Client: My nanobody covers a surface of strand, loop and helix on an archaeal SWIM-type domain-containing protein.

Target: MTTEEFKRNKRKVFKRIKSEEELDESLEKSIIEAYGSRGKRAIEVVKSGRVRRDKKRWFVQGREKEYEIVESHCSCYDYVLNIATGKADVDMCYHALAKNIQELLDMQ

Starting binder: QLQLVESGGGLVQAGGSLRLSCTASGSSDYMGWFRQGPGKEREFVAVIFVSTGATYYVDSVKGRFTISRDNAKNTLYLQMNSLKSEDTAVYYCAAIVEPGKGLFYWGKGTRVTVSS

Predicted structure:
């Protein structure tokens, strides 16, 4: 997926999340199309209630540890090694993606 | 518990330069800078992996900002050149002591104001 194709797909996905009150199957497919396996894992995190907010700070429960999310940045290995370095073709690890999905759903 | 103290912020005209410093009370392989502009959430600026010296930047600062570290002084730097009004923010030093196992450690921040 090219950088411009990803940006277009991301904008479309997040626009739908802002306008819809829940993740239907079509929206989930669009998330996975844009983010791949990270998209699938982020949906699982949201559906299992593993995103929490403590005042202005956001946290996502991983398998062994809770991770802090600042904007689209995370303290996990995937963010540090693949996202921040530009090795991945997407802009968020699945923890950050889950937080950003949940944050928009909570605004509804 | 890691402590981070930033310094070097101030008022500067657009096109100017500033150098930020962050002194750490202990070692961390992942150290970096984040910033929070007026009315915005905190955003990534730059990171250095201390063991390898590898550096990574957000696109909007590439070619203008340089992150570096003085191992003898246990001090992280951010050299900011060609400053723009959109660089106005509180700049935070950040560290991850153990990636995958912990949270970010944060300094209190140092303010940078870029006037036109």
């Amino acid at each position: 997926m090219t950088t411009e194709e990803f940006k277009r797909n991301k904008r479309k996905v997040f626009k739908r999340i802002k306008s819809e009150e829940e993740l239907d199957e079509s929206l989930e497919k669009s998330i996975i199309e844009a983010y791949g396996s990270r998209g699938k894992r982020a949906i699982e995190v949201v559906k299992s209630g593993r995103v929490r907010r403590d005042k202005k700070r956001w946290f996502v429960q991983g398998r062994e540890k809770e991770y802090e999310i600042v904007e689209s940045h995370c303290s996990c290995y995937d963010y540090v090694l693949n996202i921040a370095t530009g090795k991945a073709d997407v802009d968020m690890c699945y923890h950050a993606l889950a937080k950003n999905i949940q944050e928009l759903l909570d605004m509804q | 518990q890691l402590q981070l103290v930033e310094s070097g912020g101030g008022l500067v005209q657009a096109g100017g330069s500033l150098r930020l410093s962050c002194t750490a009370s202990g070692s961390s392989d992942y150290m970096g800078w984040f910033r929070q502009g007026p009315g915005k959430e905190r955003e990534f600026v730059a990171v250095i992996f201390v063991s390898t010296g590898a550096t990574y930047y957000v696109d909007s600062v590439k070619g203008r900002f340089t992150i570096s570290r003085d191992n003898a002084k246990n001090t992280l730097y951010l050299q900011m050149n060609s400053l723009k009004s959109e660089d106005t923010a509180v700049y935070y030093c950040a560290a991850i002591v153990e990636p995958g196992k912990g949270l970010f450690y944060w300094g209190k921040g140092t303010r940078v104001t870029v006037s036109s």

Consultant: The structures and binding effects, however plausible, are predictions rather than measurements. Throughout, substituted residues are the binder's, and their contact partners are the target's.

Client: What about valine in place of Tyr56, which touches Thr85, and asparagine in place of Gly102, whose backbone hydrogen-bonds to Ser75?

Consultant: Predicted binding is reduced. No reliable pose emerges, so contacts cannot explain why.

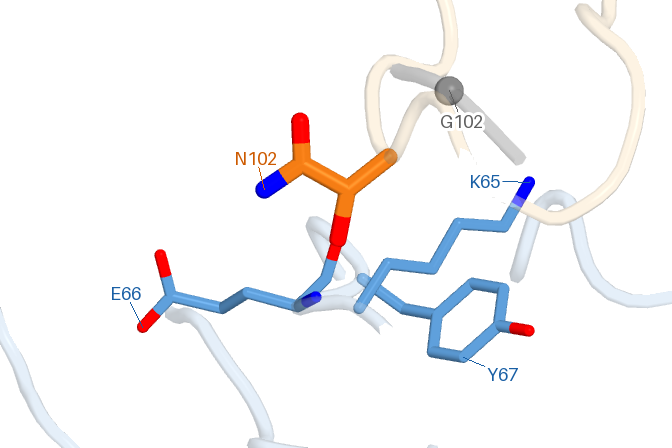
Asparagine (orange) in place of Gly102 (gray), with target Lys65, Glu66 and Tyr67 (blue). Each close-up shows one of several predicted models, with close polar atoms joined by dashes; the text goes by what most predictions agree on, which may be fewer bonds.

Client: Take arginine, valine, alanine and glutamate in place of Gly100, Lys101, Gly102 and Leu103, respectively. Both glycines hydrogen-bond to Ser75, Lys101 grazes Lys65, and Leu103 touches Phe59, Tyr67 and Glu68.

Consultant: Predicted affinity is much higher, making this the working design. The pose shifts: Arg100 pairs backbones with Glu66, and Ala102 with Glu66 and Glu68. Val101 meets Phe59, and Glu103 forms a salt bridge with Arg57. Strand pairing and complementary charge probably help, though no substitution is isolated.

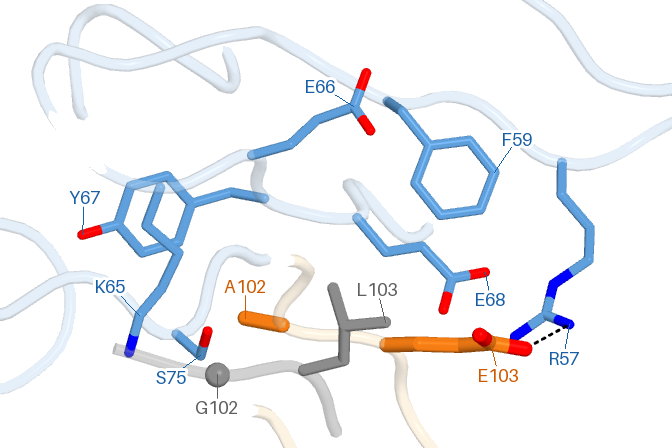
Ala102 and Glu103 substitutions, with target Arg57, Glu66 and Glu68.

Client: And isoleucine in place of Tyr30, which touches Ser75, with methionine in place of Glu98, which lacks a steady partner?

Consultant: The modelled interaction gets weaker. Both reach Tyr77, but binder Phe44 loses Tyr79 and binder Tyr56 loses Val80, perhaps outweighing that gain.

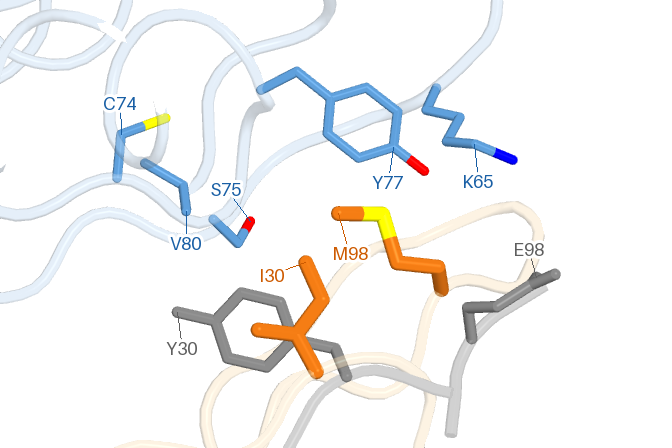
Met98 and Ile30 substitutions, with target Ser75 and Tyr77.

Client: Consider glutamine, glycine and leucine in place of unpartnered Glu98, Pro99, which grazes Lys65, and Glu103, which pairs with Arg57.

Consultant: This mutant is predicted to diminish binding. Gln98 hydrogen-bonds to Lys65 and Leu103 touches Phe59 and Glu68, probably too little to repay the lost salt bridge.

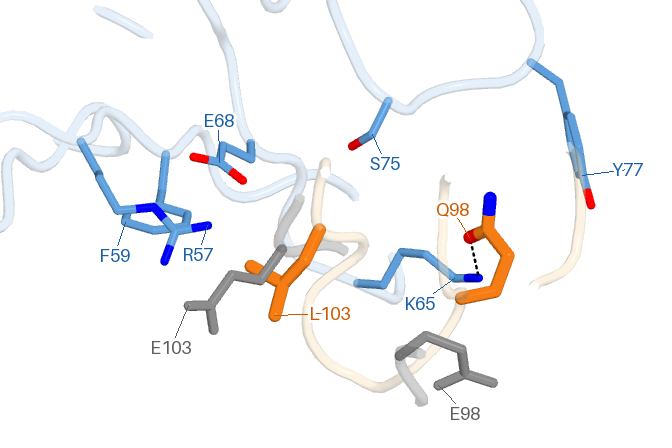
Leu103 and Gln98 substitutions, with target Arg57, Phe59 and Lys65.

Client: What of aspartate, arginine, histidine and glycine in place of Tyr30, Phe49, Tyr56 and Arg100? The aromatics cover Ser75, Tyr77, Val80 and Leu81; Arg100 pairs with Glu66.

Consultant: Predicted affinity is far lower, with no dependable pose. Polar replacements plausibly suit the hydrophobic helix poorly.

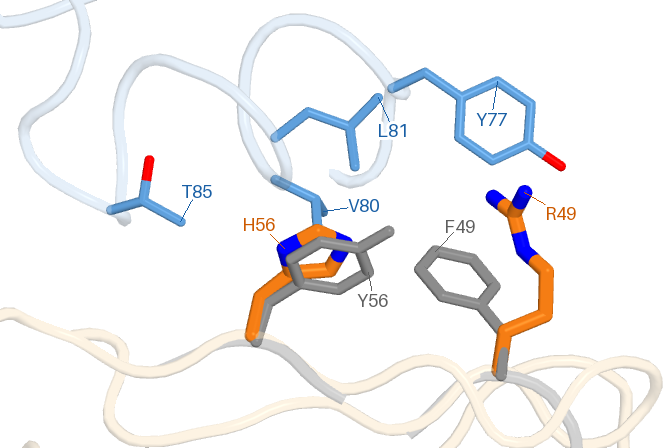
Arg49 and His56 substitutions overlaid on the earlier pose, with target Tyr77, Val80 and Leu81.

Client: Suppose isoleucine, tyrosine, asparagine and tyrosine stand in place of Tyr30, Arg100, Val101 and Glu103, whose respective partners include Ser75, Glu66, Phe59 and Arg57.

Consultant: Predicted binding is sharply reduced. Tyr103 reaches Phe59 and Glu66, but the salt bridge, position 100's backbone bond and most packing at 101 disappear, likely loosening the hold on the strands.

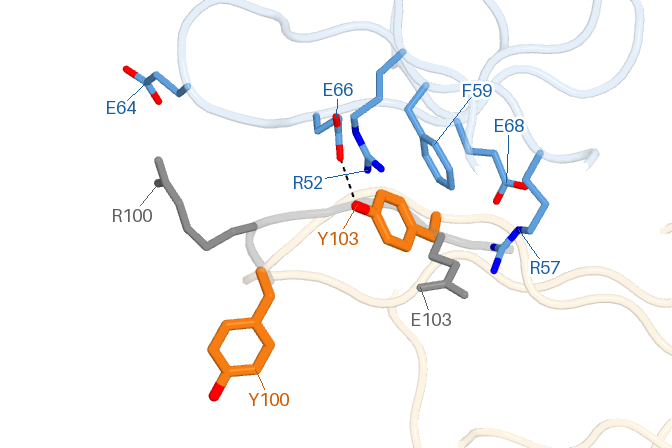
Tyr103 and Tyr100 substitutions, with target Arg57, Phe59 and Glu66.

Client: How about isoleucine, valine and glutamate in place of Tyr30 (on Ser75), Tyr56 (on Val80 and Leu81) and Arg100 (paired with Glu66)?

Consultant: The modelled interaction gets much weaker, and the pose is uncertain. Valine may be too short to reach the helix, though it never appears alone.

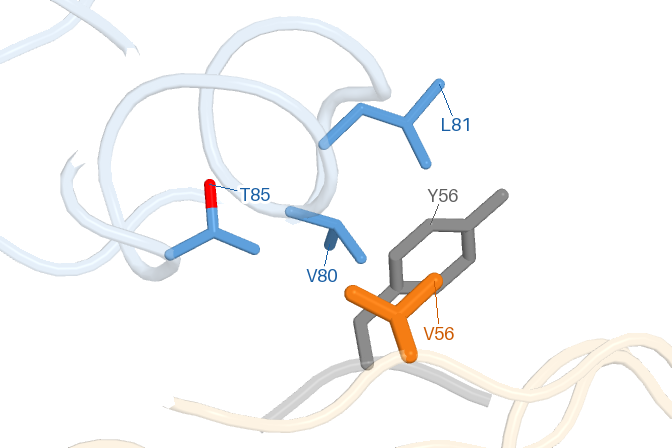
Valine in place of Tyr56, with target Val80, Leu81 and Thr85.

Client: And isoleucine, methionine and glycine in place of Tyr30 (on Ser75), unpartnered Glu98 and Pro99 (grazing Lys65)?

Consultant: These are predicted to boost binding, giving a new working design. Ile30 and Met98 meet Tyr77, while Gly99's backbone hydrogen-bonds to Lys65. Only Gly99 distinguishes this from the earlier Ile30 and Met98 mutant, so it makes the difference in this setting, perhaps by letting the loop flex.

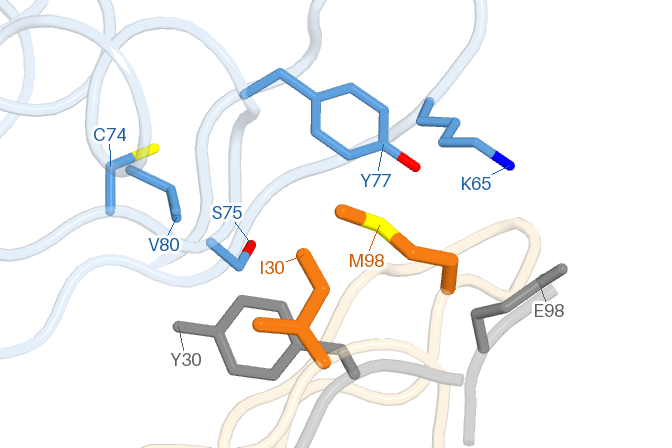
Ile30 and Met98 substitutions, with target Lys65 and Tyr77.

Client: Next come isoleucine, arginine and isoleucine in place of unpartnered Ala54, Ile96 (on Ser75) and Glu103 (paired with Arg57).

Consultant: Predicted affinity is much lower. Arg96 hydrogen-bonds to Ser75's backbone, but binder Ile30 and Met98 leave Tyr77 and the salt bridge goes, both plausible costs.

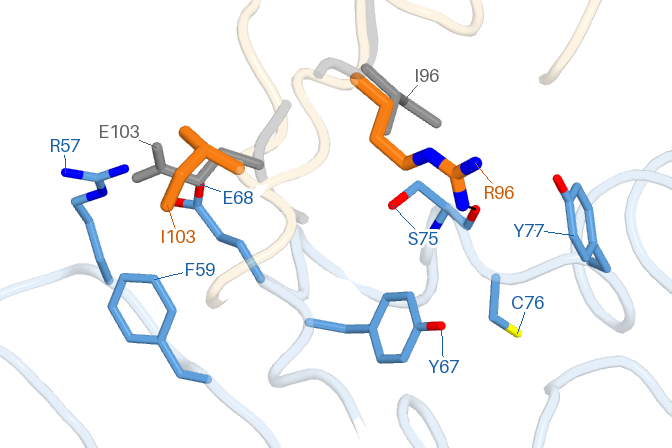
Arg96 and Ile103 substitutions, with target Arg57, Ser75 and Tyr77.

Client: What about glutamate in place of Ile96 and tyrosine in place of Met98, which touch Ser75 and Tyr77 respectively?

Consultant: Predicted binding is greatly reduced. Glu96 hydrogen-bonds to Ser75, but neither Tyr98 nor binder Ile30 holds Tyr77, suggesting that nonpolar packing matters more here.

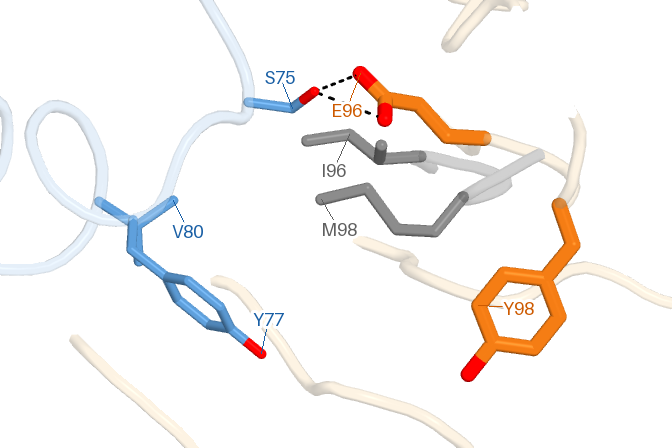
Tyr98 and Glu96 substitutions, with target Ser75 and Tyr77.

Client: Take methionine, tryptophan, aspartate and methionine in place of Phe49, Tyr56, Glu103 and Phe104. The first two cover Tyr77, Val80, Leu81 and Thr85; Glu103 pairs with Arg57; Phe104 touches Glu68, Val70 and His73 through Ser75.

Consultant: The modelled interaction gets far weaker. Met49 loses Val80, Met104 loses packing against Glu68, and Asp103 keeps the bridge but lies near negative Glu68. Losing two rigid rings may loosen the fit.

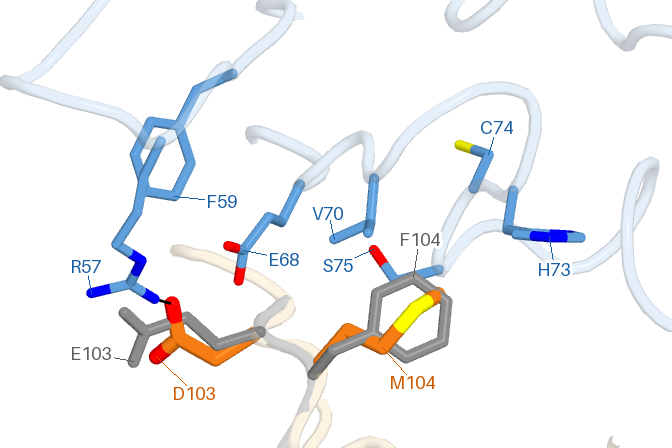
Met104 and Asp103 substitutions, with target Arg57, Glu68 and His73.

Client: And tryptophan in place of Tyr56, on Leu81 and Thr85, with aspartate in place of Arg100, paired with Glu66?

Consultant: Predicted affinity is lower. Those contacts persist and Trp56 adds Lys87, so contacts alone don't explain it.

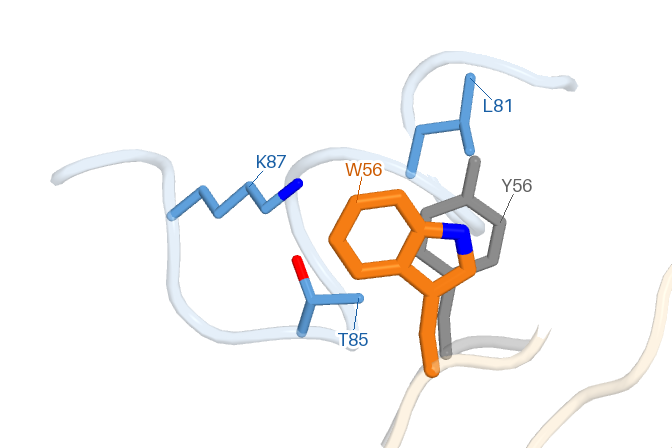
Tryptophan in place of Tyr56, with target Leu81, Thr85 and Lys87.

Client: Consider isoleucine, arginine, glycine and isoleucine in place of unpartnered Ala54, Ile96 (on Ser75), Met98 (on Tyr77) and Glu103 (paired with Arg57).

Consultant: That is predicted to diminish binding greatly. Arg96 hydrogen-bonds to Ser75 and Ile103 touches Phe59, but losing the salt bridge and packing against Tyr77 probably dominates.

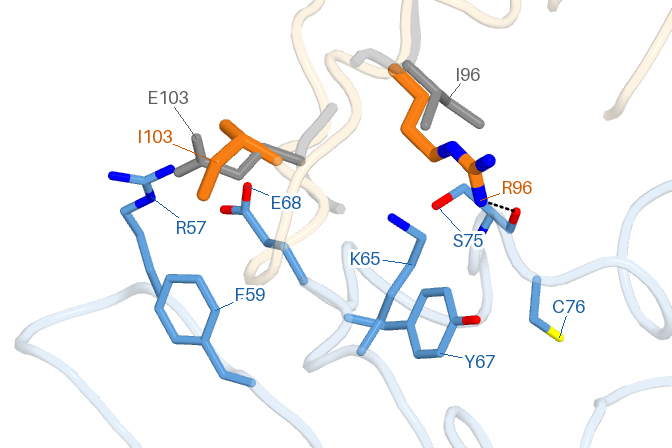
Arg96 and Ile103 substitutions, with target Arg57, Phe59 and Ser75.

Client: What of aspartates in place of Ser51 and Ala54, neither with a steady partner?

Consultant: Predicted binding is improved, and this becomes the working design. Neither aspartate makes a lasting contact, though binder Met98 gains a backbone hydrogen bond to Lys65. The effect may be indirect.

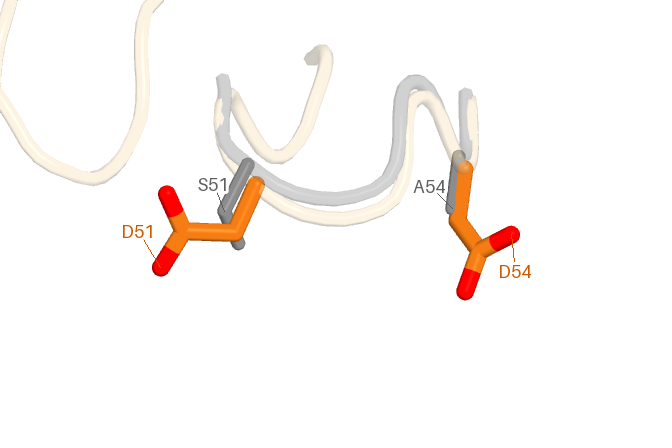
Asp51 and Asp54 substitutions, with no target residue close enough to draw.

Client: Now take valine, lysine, glutamine and leucine in place of Phe49 (on the helix), Val101 (on Phe59 and Glu66), Ala102 (paired with the strand) and Phe104 (on Glu68 and the adjoining loop).

Consultant: Predicted affinity is far lower. Gln102 adds hydrogen bonds, but Val49 loses the helix, Leu104 loses Cys74 and Ser75, and Lys101 approaches positive Arg52. Poorer packing and repulsion are likely causes.

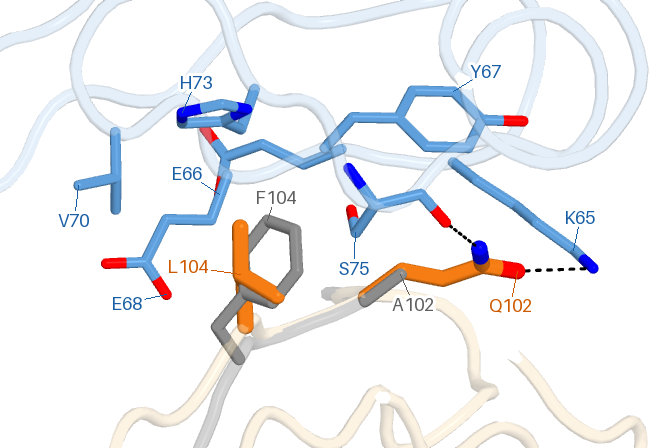
Gln102 and Leu104 substitutions, with target Lys65, Val70 and His73.

Client: How about glutamine, lysine and glycine in place of Met98 (on Tyr77 and Lys65), Val101 (on Phe59 and Glu66) and Ala102 (against Tyr67)?

Consultant: The modelled interaction gets weaker. Backbone pairing survives, but Gln98 loses Tyr77, Gly102 loses Tyr67, and Lys101 nears Arg52. Each could contribute.

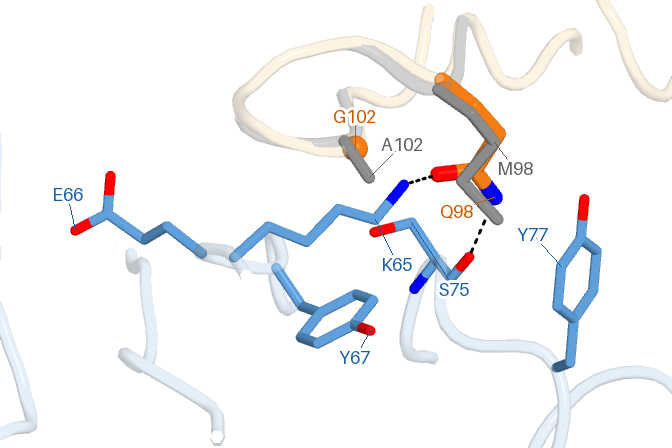
Gly102 and Gln98 substitutions, with target Lys65, Tyr67 and Tyr77.

Client: And aspartate in place of Val47, on Val80, with isoleucine in place of Glu103, paired with Arg57?

Consultant: Predicted binding is reduced. Both replacements merely graze those partners. Charge probably suits Val80 poorly, and isoleucine cannot form a salt bridge.

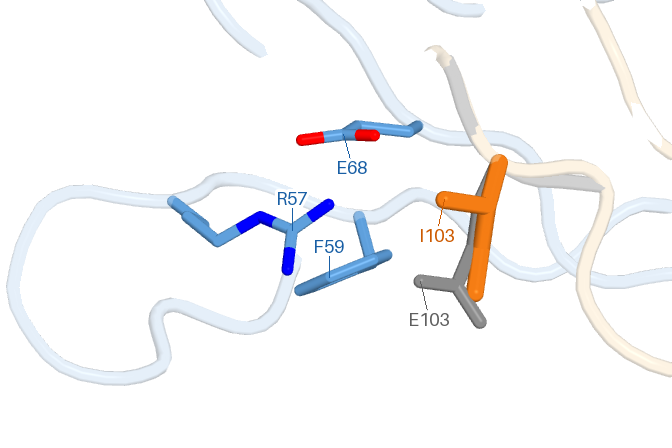
Isoleucine in place of Glu103, with target Arg57, Phe59 and Glu68.

Client: What about alanine in place of Val47, on Val80, and proline in place of Phe104, which covers the loop and hydrogen-bonds to Glu68?

Consultant: Predicted affinity is much lower, with no trustworthy pose. Proline lacks both an aromatic ring and a backbone amide hydrogen, which may explain it.

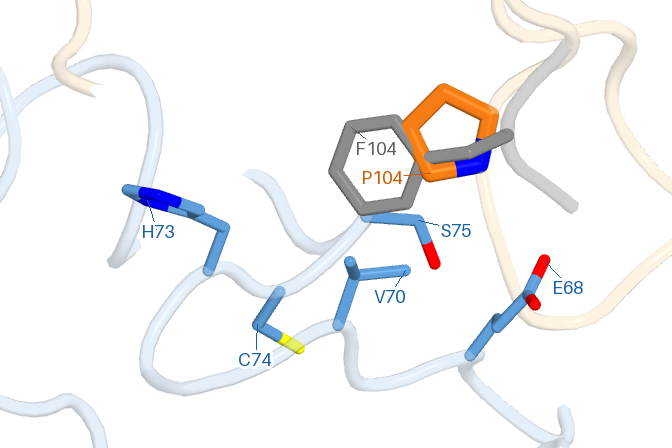
Pro104 substitution overlaid on the earlier pose, with target Glu68, Val70 and His73.

Client: Which design comes out best overall?

Consultant: The one carrying Ile30, Asp51, Asp54, Met98, Gly99, Arg100, Val101, Ala102 and Glu103. Its interface is confidently modelled, and its predicted affinity is far higher than at the start.

Final binder: QLQLVESGGGLVQAGGSLRLSCTASGSSDIMGWFRQGPGKEREFVAVIFVDTGDTYYVDSVKGRFTISRDNAKNTLYLQMNSLKSEDTAVYYCAAIVMGRVAEFYWGKGTRVTVSS

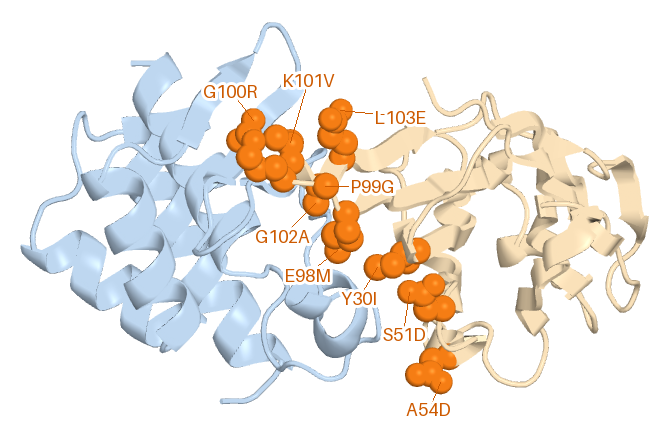
The final complex, target pale blue and binder pale orange, with changed side chains as orange spheres.

Client: So what does this target want?

Consultant: The predictions favor a binder loop pairing backbones with target Glu66 and Glu68, with glycine at 99, valine at 101, alanine at 102 and glutamate at 103 facing target Arg57. They favor nonpolar side chains at binder 30, 47, 96 and 98, with binder Phe49 and Tyr56 on the helix and Phe104 on the target's loop. Aspartates at binder 51 and 54 appear helpful together.

Judging from combined substitutions, they disfavor shrinking those aromatics, putting charge at binder 47, 49 or 96, placing lysine at 101, and trading the salt bridge for packing.